User: A tyrosine on a strand near the start of the target's chain hydrogen-bonds to this nanobody. The target is a putative PilT protein-like protein from Actinomycetes.

Target sequence: MTEVYAPALIDLEFANVTRGLLRAGKITEHMADRAVRKLPSFPMRRVKHEGLLFRVWELRHNYSPYDASYVALAEQLGATLLTGDARLQRGTGKRCPVELIG

Starting nanobody: QVQLQESGGGLVQAGGSLRLSCAASGRTSSINSMGWFRKAPGKEREFVAAIISSSGNIYYADSVKGRFAFSRDNAKNTVYLQMNSLKPEDTAVYYCVAHRVLGLFPPLSLIIAYWGQGTQVTVSS

Structure prediction before any mutation:
Amino acid sequence: MTEVYAPALIDLEFANVTRGLLRAGKITEHMADRAVRKLPSFPMRRVKHEGLLFRVWELRHNYSPYDASYVALAEQLGATLLTGDARLQRGTGKRCPVELIG
Amino acid sequence: QVQLQESGGGLVQAGGSLRLSCAASGRTSSINSMGWFRKAPGKEREFVAAIISSSGNIYYADSVKGRFAFSRDNAKNTVYLQMNSLKPEDTAVYYCVAHRVLGLFPPLSLIIAYWGQGTQVTVSS
């Protein structure tokens, strides 16, 4: 059995990245619209904020709530968080490994 | 695609031991971590132990530290969970899990989990 997971926040962050690419001229308006319209049907388990929030709050001294949601999810799943952001690798209080990929 | 096959479950008296095995097949080079979760009736799925493929670092839930030992045989693409000093509260279906983590844009990541079918562990008092 195969399952794909992300914090529910991923949908808004994807939309924000897509908007940035559009404003930078990296994609067309048609491409941006199509990408955002297809996202809700992408087969992934969106882990609700409620299921992450208490842990996100515990992590508040080291991460923004947005960053902490990915850390908290990785902890729940026993997974390694992969990131290009060194701040996430150096954070304290985490219960999962964080590995820098870039 | 990764396929996982667990074995080694069974019935054991409290204080006894069991050794679980999980053999991985398919695209095993894409796995970032492997581990074990357990599900007891009326409880949510609980993390037990995991190994990070690249570092070899092993992590345990507090409830099993000191009693359970995780190991890996890379030649067989197999991980093991040695369970000692078993307690009735360890009774559960134990699932092997493998994770592939796909980084999109920092901090955005997708976590892909491959689950085995589970093996029953029953600890009688």

How do they meet?

Expert: That tyrosine is target Y5, numbering sequentially along each chain. The binder's CDR3 and adjoining framework pair backbones with target M1, E3 and Y5, while CDR3 side chains rest against nearby helices. All structures and binding changes here are computed, and none is confirmed by measurement.

User: What do F105Y and I111T do in the first trial?

Expert: They are predicted to be deleterious, and no reliable pose emerges. Binder F105 touches target V17, and binder I111 sits among target L73, A74, L77 and A79. Threonine may be too small and polar for that patch.

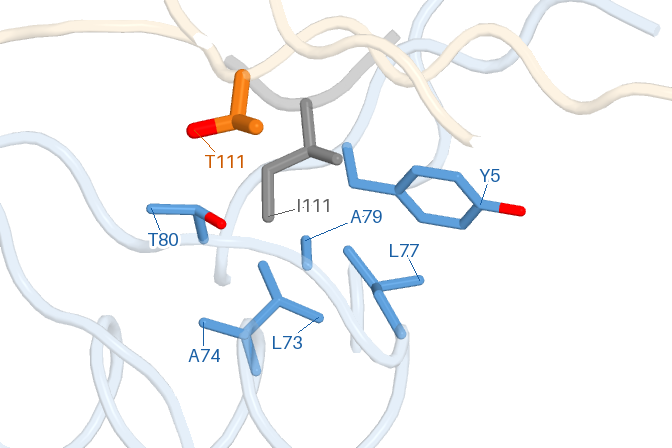
I111T near target Y5, L73, A74 and L77, with the old side chain gray, the new one orange and target residues blue. In every panel, a dashed line is a polar contact in that particular model; some don't hold up in repeat predictions, and the text doesn't count them.

User: And L108F, I112V and Y114N?

Expert: Predicted affinity is lower, with the placement uncertain. Binder L108 lies against target I10 and E13, where a ring may crowd. The other edits trim side chains beside the target strand, so the cause is unresolved.

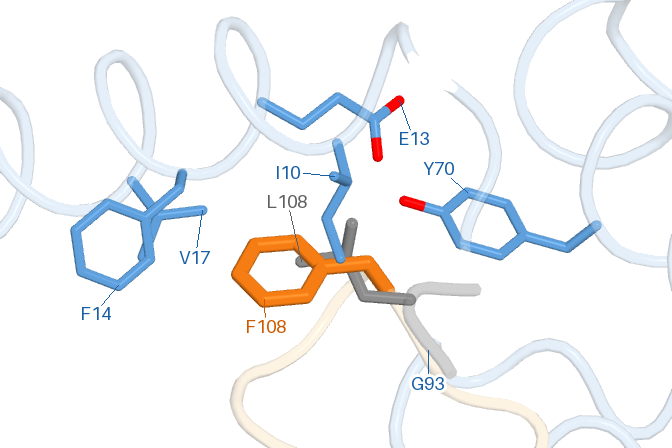
L108F near target I10, E13, F14 and V17.

User: H99F with A113R?

Expert: This pair is predicted to be deleterious, leaving no dependable pose. Phenylalanine cannot make binder H99's hydrogen bond to the target L77 backbone, and arginine adds bulk where binder A113 meets target Y5. Either could matter.

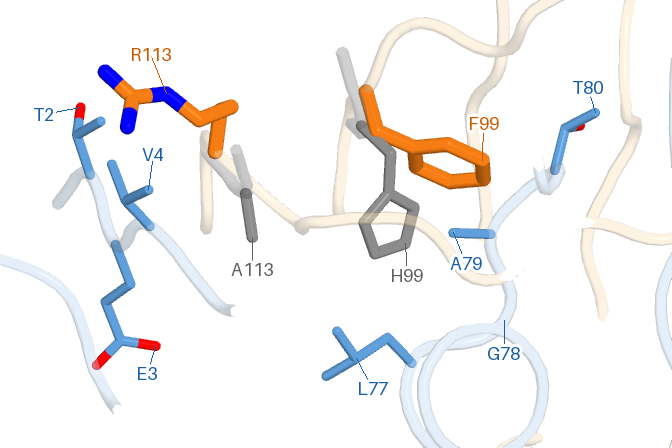
A113R and H99F laid onto the earlier pose, near target E3, L77 and A79.

User: Y59L with I112S?

Expert: Predicted affinity falls, and the pose is unclear. Binder Y59 rests on target P97, while binder I112 only grazes the target strand. Losing the ring or a strand-favoring isoleucine might be responsible.

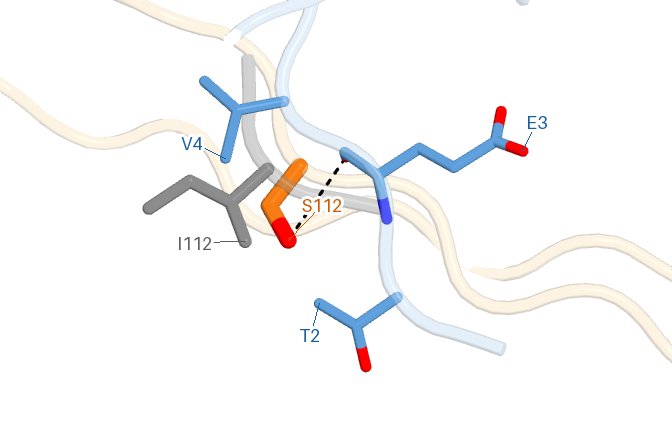
I112S near target T2, E3 and V4.

User: F105Y, S109T and I111L?

Expert: Together they are predicted to be beneficial, and become the incumbent. The pose shifts, and binder Y105 reaches target L21 as well as V17. Binder T109 exchanges serine's hydrogen bond to the target L82 backbone for packing and a backbone hydrogen bond with target Y70. Binder L111 gives up target A79 but keeps the strand pairing and the other hydrophobic contacts. Since F105Y is tolerated here, I111T looks the likelier problem in the first trial.

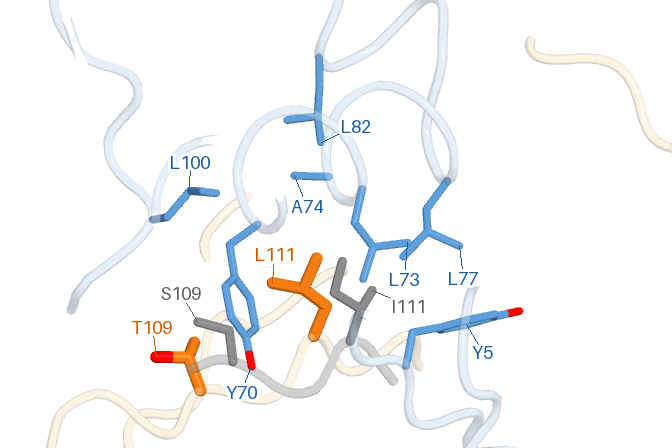
I111L and S109T near target Y5, Y70, L73 and L77.

User: I52L with L108F?

Expert: Predicted affinity is far lower than the incumbent's, without a credible pose. Binder I52 contacts target L81 and D85, and binder L108 now nestles against target I10, E13, F14 and V17. A ring may not fit there, though L108F is again accompanied.

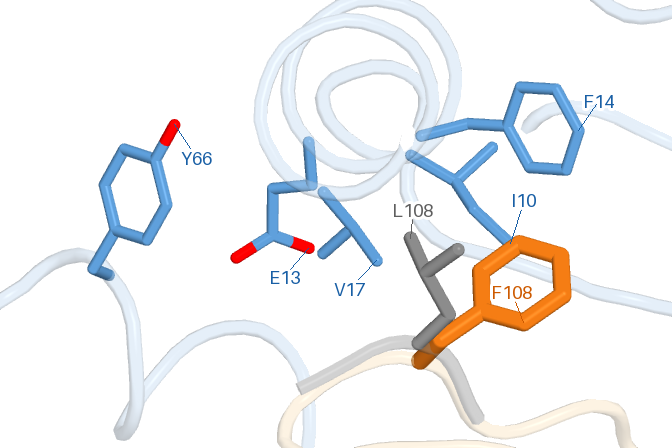
L108F near target I10, E13, F14 and V17.

User: S55N, L110H and Y114N?

Expert: These are predicted to be strongly deleterious, and the binder finds no settled position. Binder S55 skims target D85, and binder Y114 covers target T2. Replacing binder L110 puts a polar ring against hydrophobic target V4, one plausible cost.

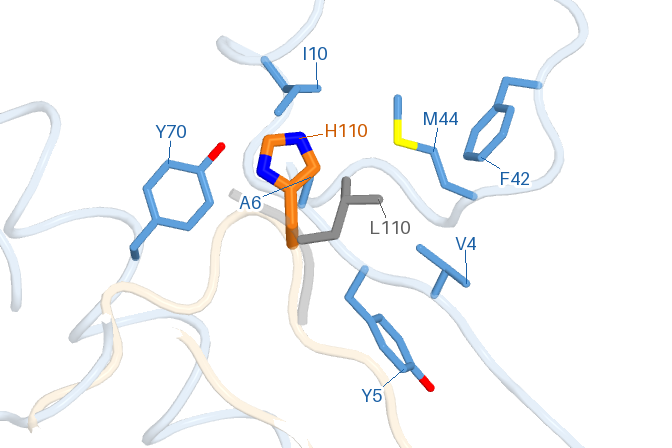
L110H laid onto the earlier pose, near target V4, A6 and I10.

User: A50M with L108I?

Expert: Predicted affinity drops sharply, with no trustworthy pose. Isoleucine branches nearer the backbone than leucine, which may spoil the fit against the target helix. Methionine could also crowd target L81, which binder A50 just brushes.

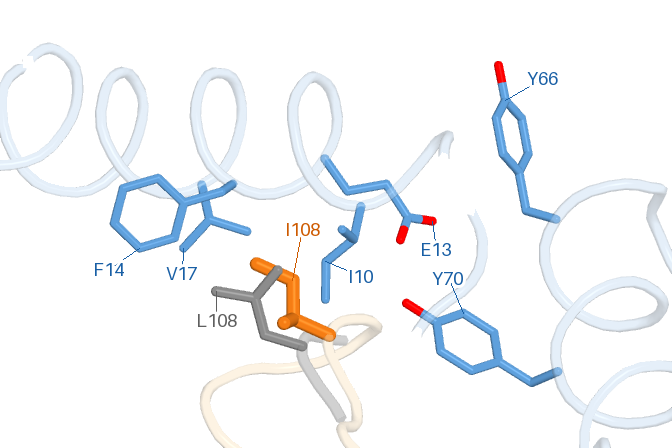
L108I near target I10, E13, F14 and V17.

User: N57S with G103N?

Expert: Predicted affinity is higher, making this the incumbent. Binder G103 has no lasting contact, whereas N103 packs against target G91 and T92 and hydrogen-bonds to T92. As the pose shifts, binder L104 pairs backbones with target G93 and touches target R95, which binder R100 also approaches. Binder S57 has no stable contact, so the gain probably comes from asparagine securing the loop.

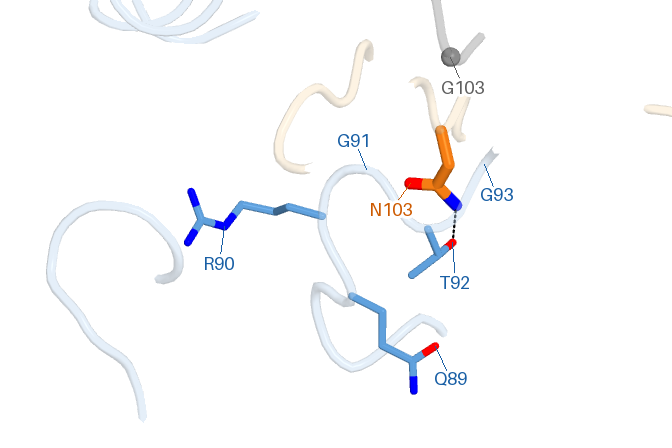
G103N near target G91, T92 and G93.

User: I52L with N103L?

Expert: The combination is predicted to be deleterious. Binder L52 loses isoleucine's packing against target L81. Binder L103, lacking a polar side chain, lets go of target G91 and T92, and binder L104 loses target G93 and R95. This supports an anchoring role for asparagine without isolating it.

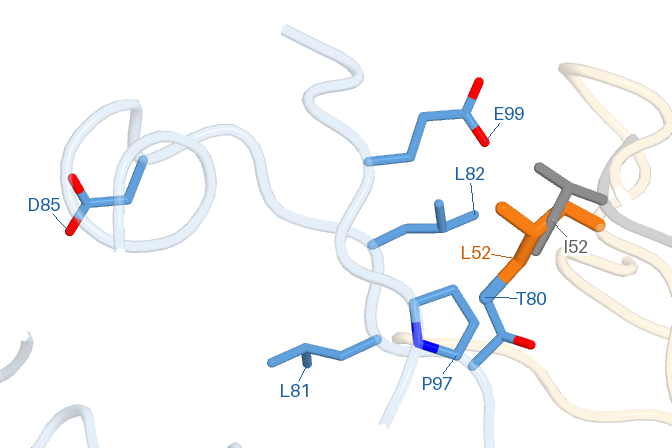
I52L near target T80, L81, L82 and E99.

User: R100E with Y114H?

Expert: The prediction is beneficial, and both enter the incumbent. Binder E100 makes no persistent contact, but it removes a positive charge near target R95, presumably easing repulsion. Binder H114 keeps tyrosine's packing against target T2 and adds a hydrogen bond. Either or both may help.

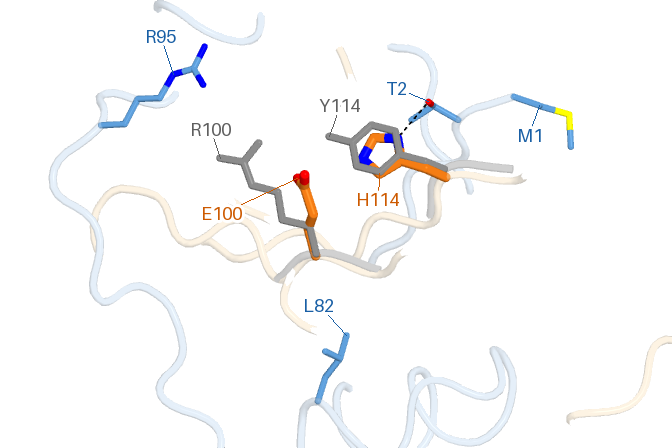
Y114H and R100E near target T2 and R95.

User: H99S, E100R and T109E?

Expert: Predicted affinity is much lower, and the pose is undetermined. Serine shortens the side chain touching target A79, and arginine restores the positive charge. Glutamate may be too long to replace binder T109, which now fits against target Y70 and R90 and hydrogen-bonds to the target G91 backbone.

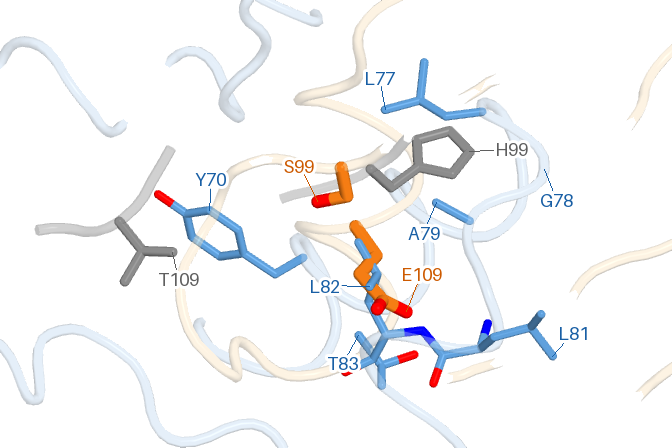
T109E and H99S laid onto the earlier pose, near target Y70, A79 and L82.

User: Y59I, L110E and L111R?

Expert: A strongly deleterious effect is predicted, with no convincing pose. Binder Y59 no longer holds a contact. Binder L110 covers target V4 and I10, and binder L111 covers target Y70, L73, A74 and L77, so burying charges there is the likely penalty.

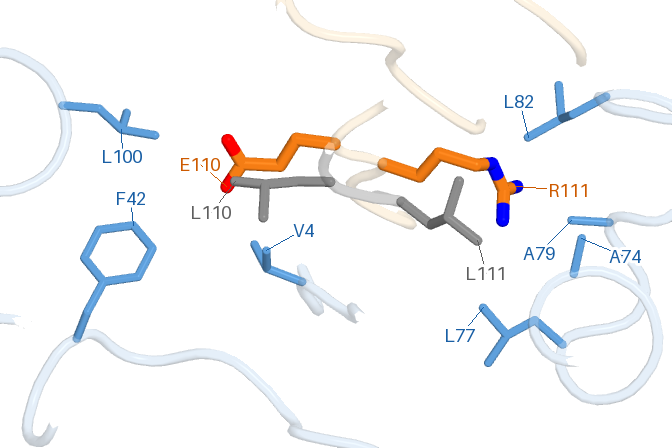
L111R and L110E laid onto the earlier pose, near target V4, A74 and L77.

User: S33G, L102P and Y105S?

Expert: Predicted affinity is far lower, and the arrangement is uncertain. Binder S33 and L102 make little or no contact, though proline could distort CDR3. Binder Y105 touches target L21 and pairs backbones with target R95, and serine probably cannot reach L21.

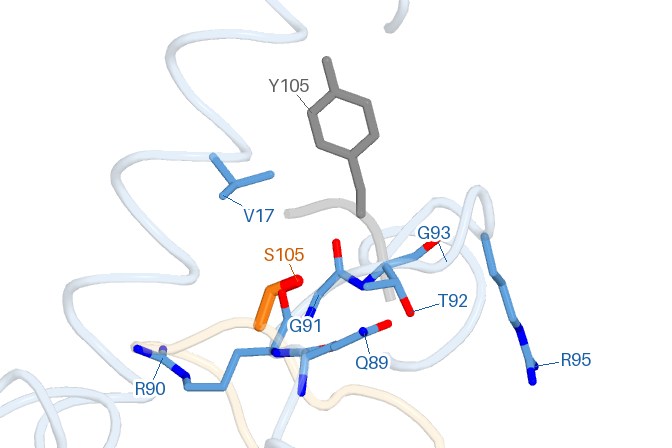
Y105S laid onto the earlier pose, near target V17, G93 and R95.

User: N32M, Y105V and I112Y?

Expert: They are predicted to be strongly deleterious, again without a reliable pose. Valine is hydrophobic but may also fall short of target L21. Binder N32 and I112 contribute little contact, yet enlarging them could add strain.

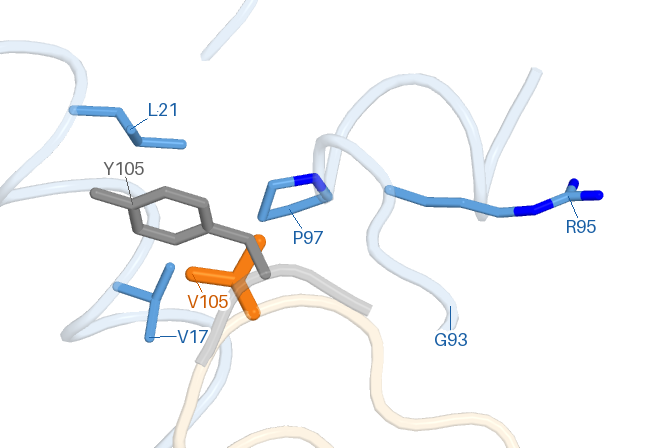
Y105V near target V17, L21 and R95.

User: A50G with A113G?

Expert: Predicted affinity declines steeply. Binder position 50 has no steady contact either way, and binder G113 still pairs with target E3. The pose shifts, separating binder I52 from target L81 and binder N103 from target G91. Binder R45 gains a salt bridge to target E3 but nears the target's own R45. Glycine's flexibility may loosen the binder, though the contacts do not settle this.

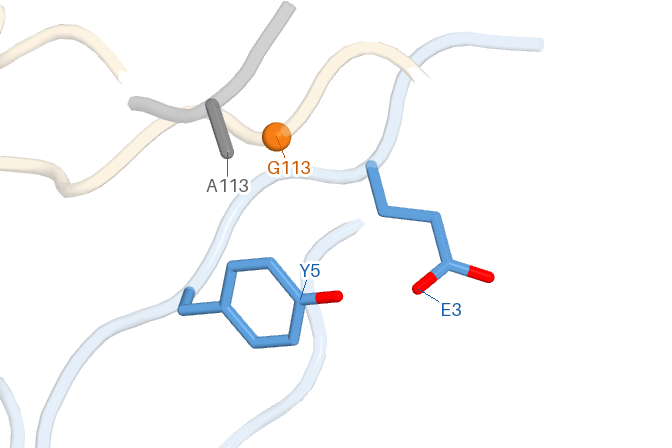
A113G near target E3 and Y5.

User: Which design is best overall, and what does this target want?

Expert: The best carries N57S, R100E, G103N, F105Y, S109T, I111L and Y114H. Its predicted affinity is far higher than the start's, with moderate confidence in the interface.

Final nanobody: QVQLQESGGGLVQAGGSLRLSCAASGRTSSINSMGWFRKAPGKEREFVAAIISSSGSIYYADSVKGRFAFSRDNAKNTVYLQMNSLKPEDTAVYYCVAHEVLNLYPPLTLLIAHWGQGTQVTVSS

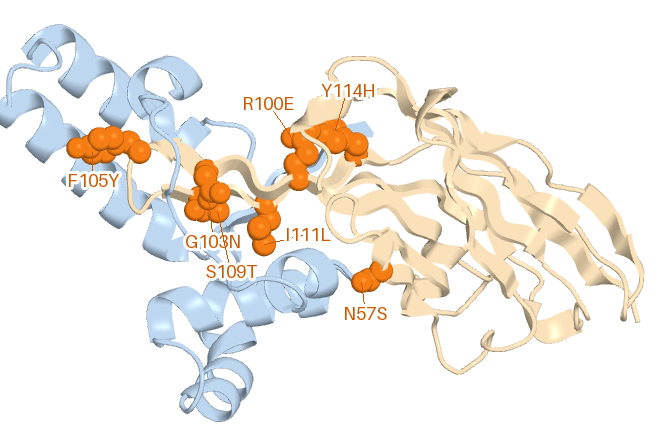
The final complex, with the target pale blue, the binder pale orange and side chains that differ from the start as orange spheres.

The predictions favor backbone pairing from binder L111, A113 and W115 to target Y5, E3 and M1, with leucines at binder 108, 110 and 111 covering hydrophobic surface. They favor an aromatic at binder 105 reaching target L21, and compact hydrogen-bonding side chains at binder 103, 109 and 114, facing target T92, G91 and T2 respectively.

Most edits come in groups, so the cautions are inferences. Avoid polar or charged residues at binder 110 and 111, reshaping L108, shrinking Y105, positive charge at binder 100, and glycines at binder 50 and 113 together.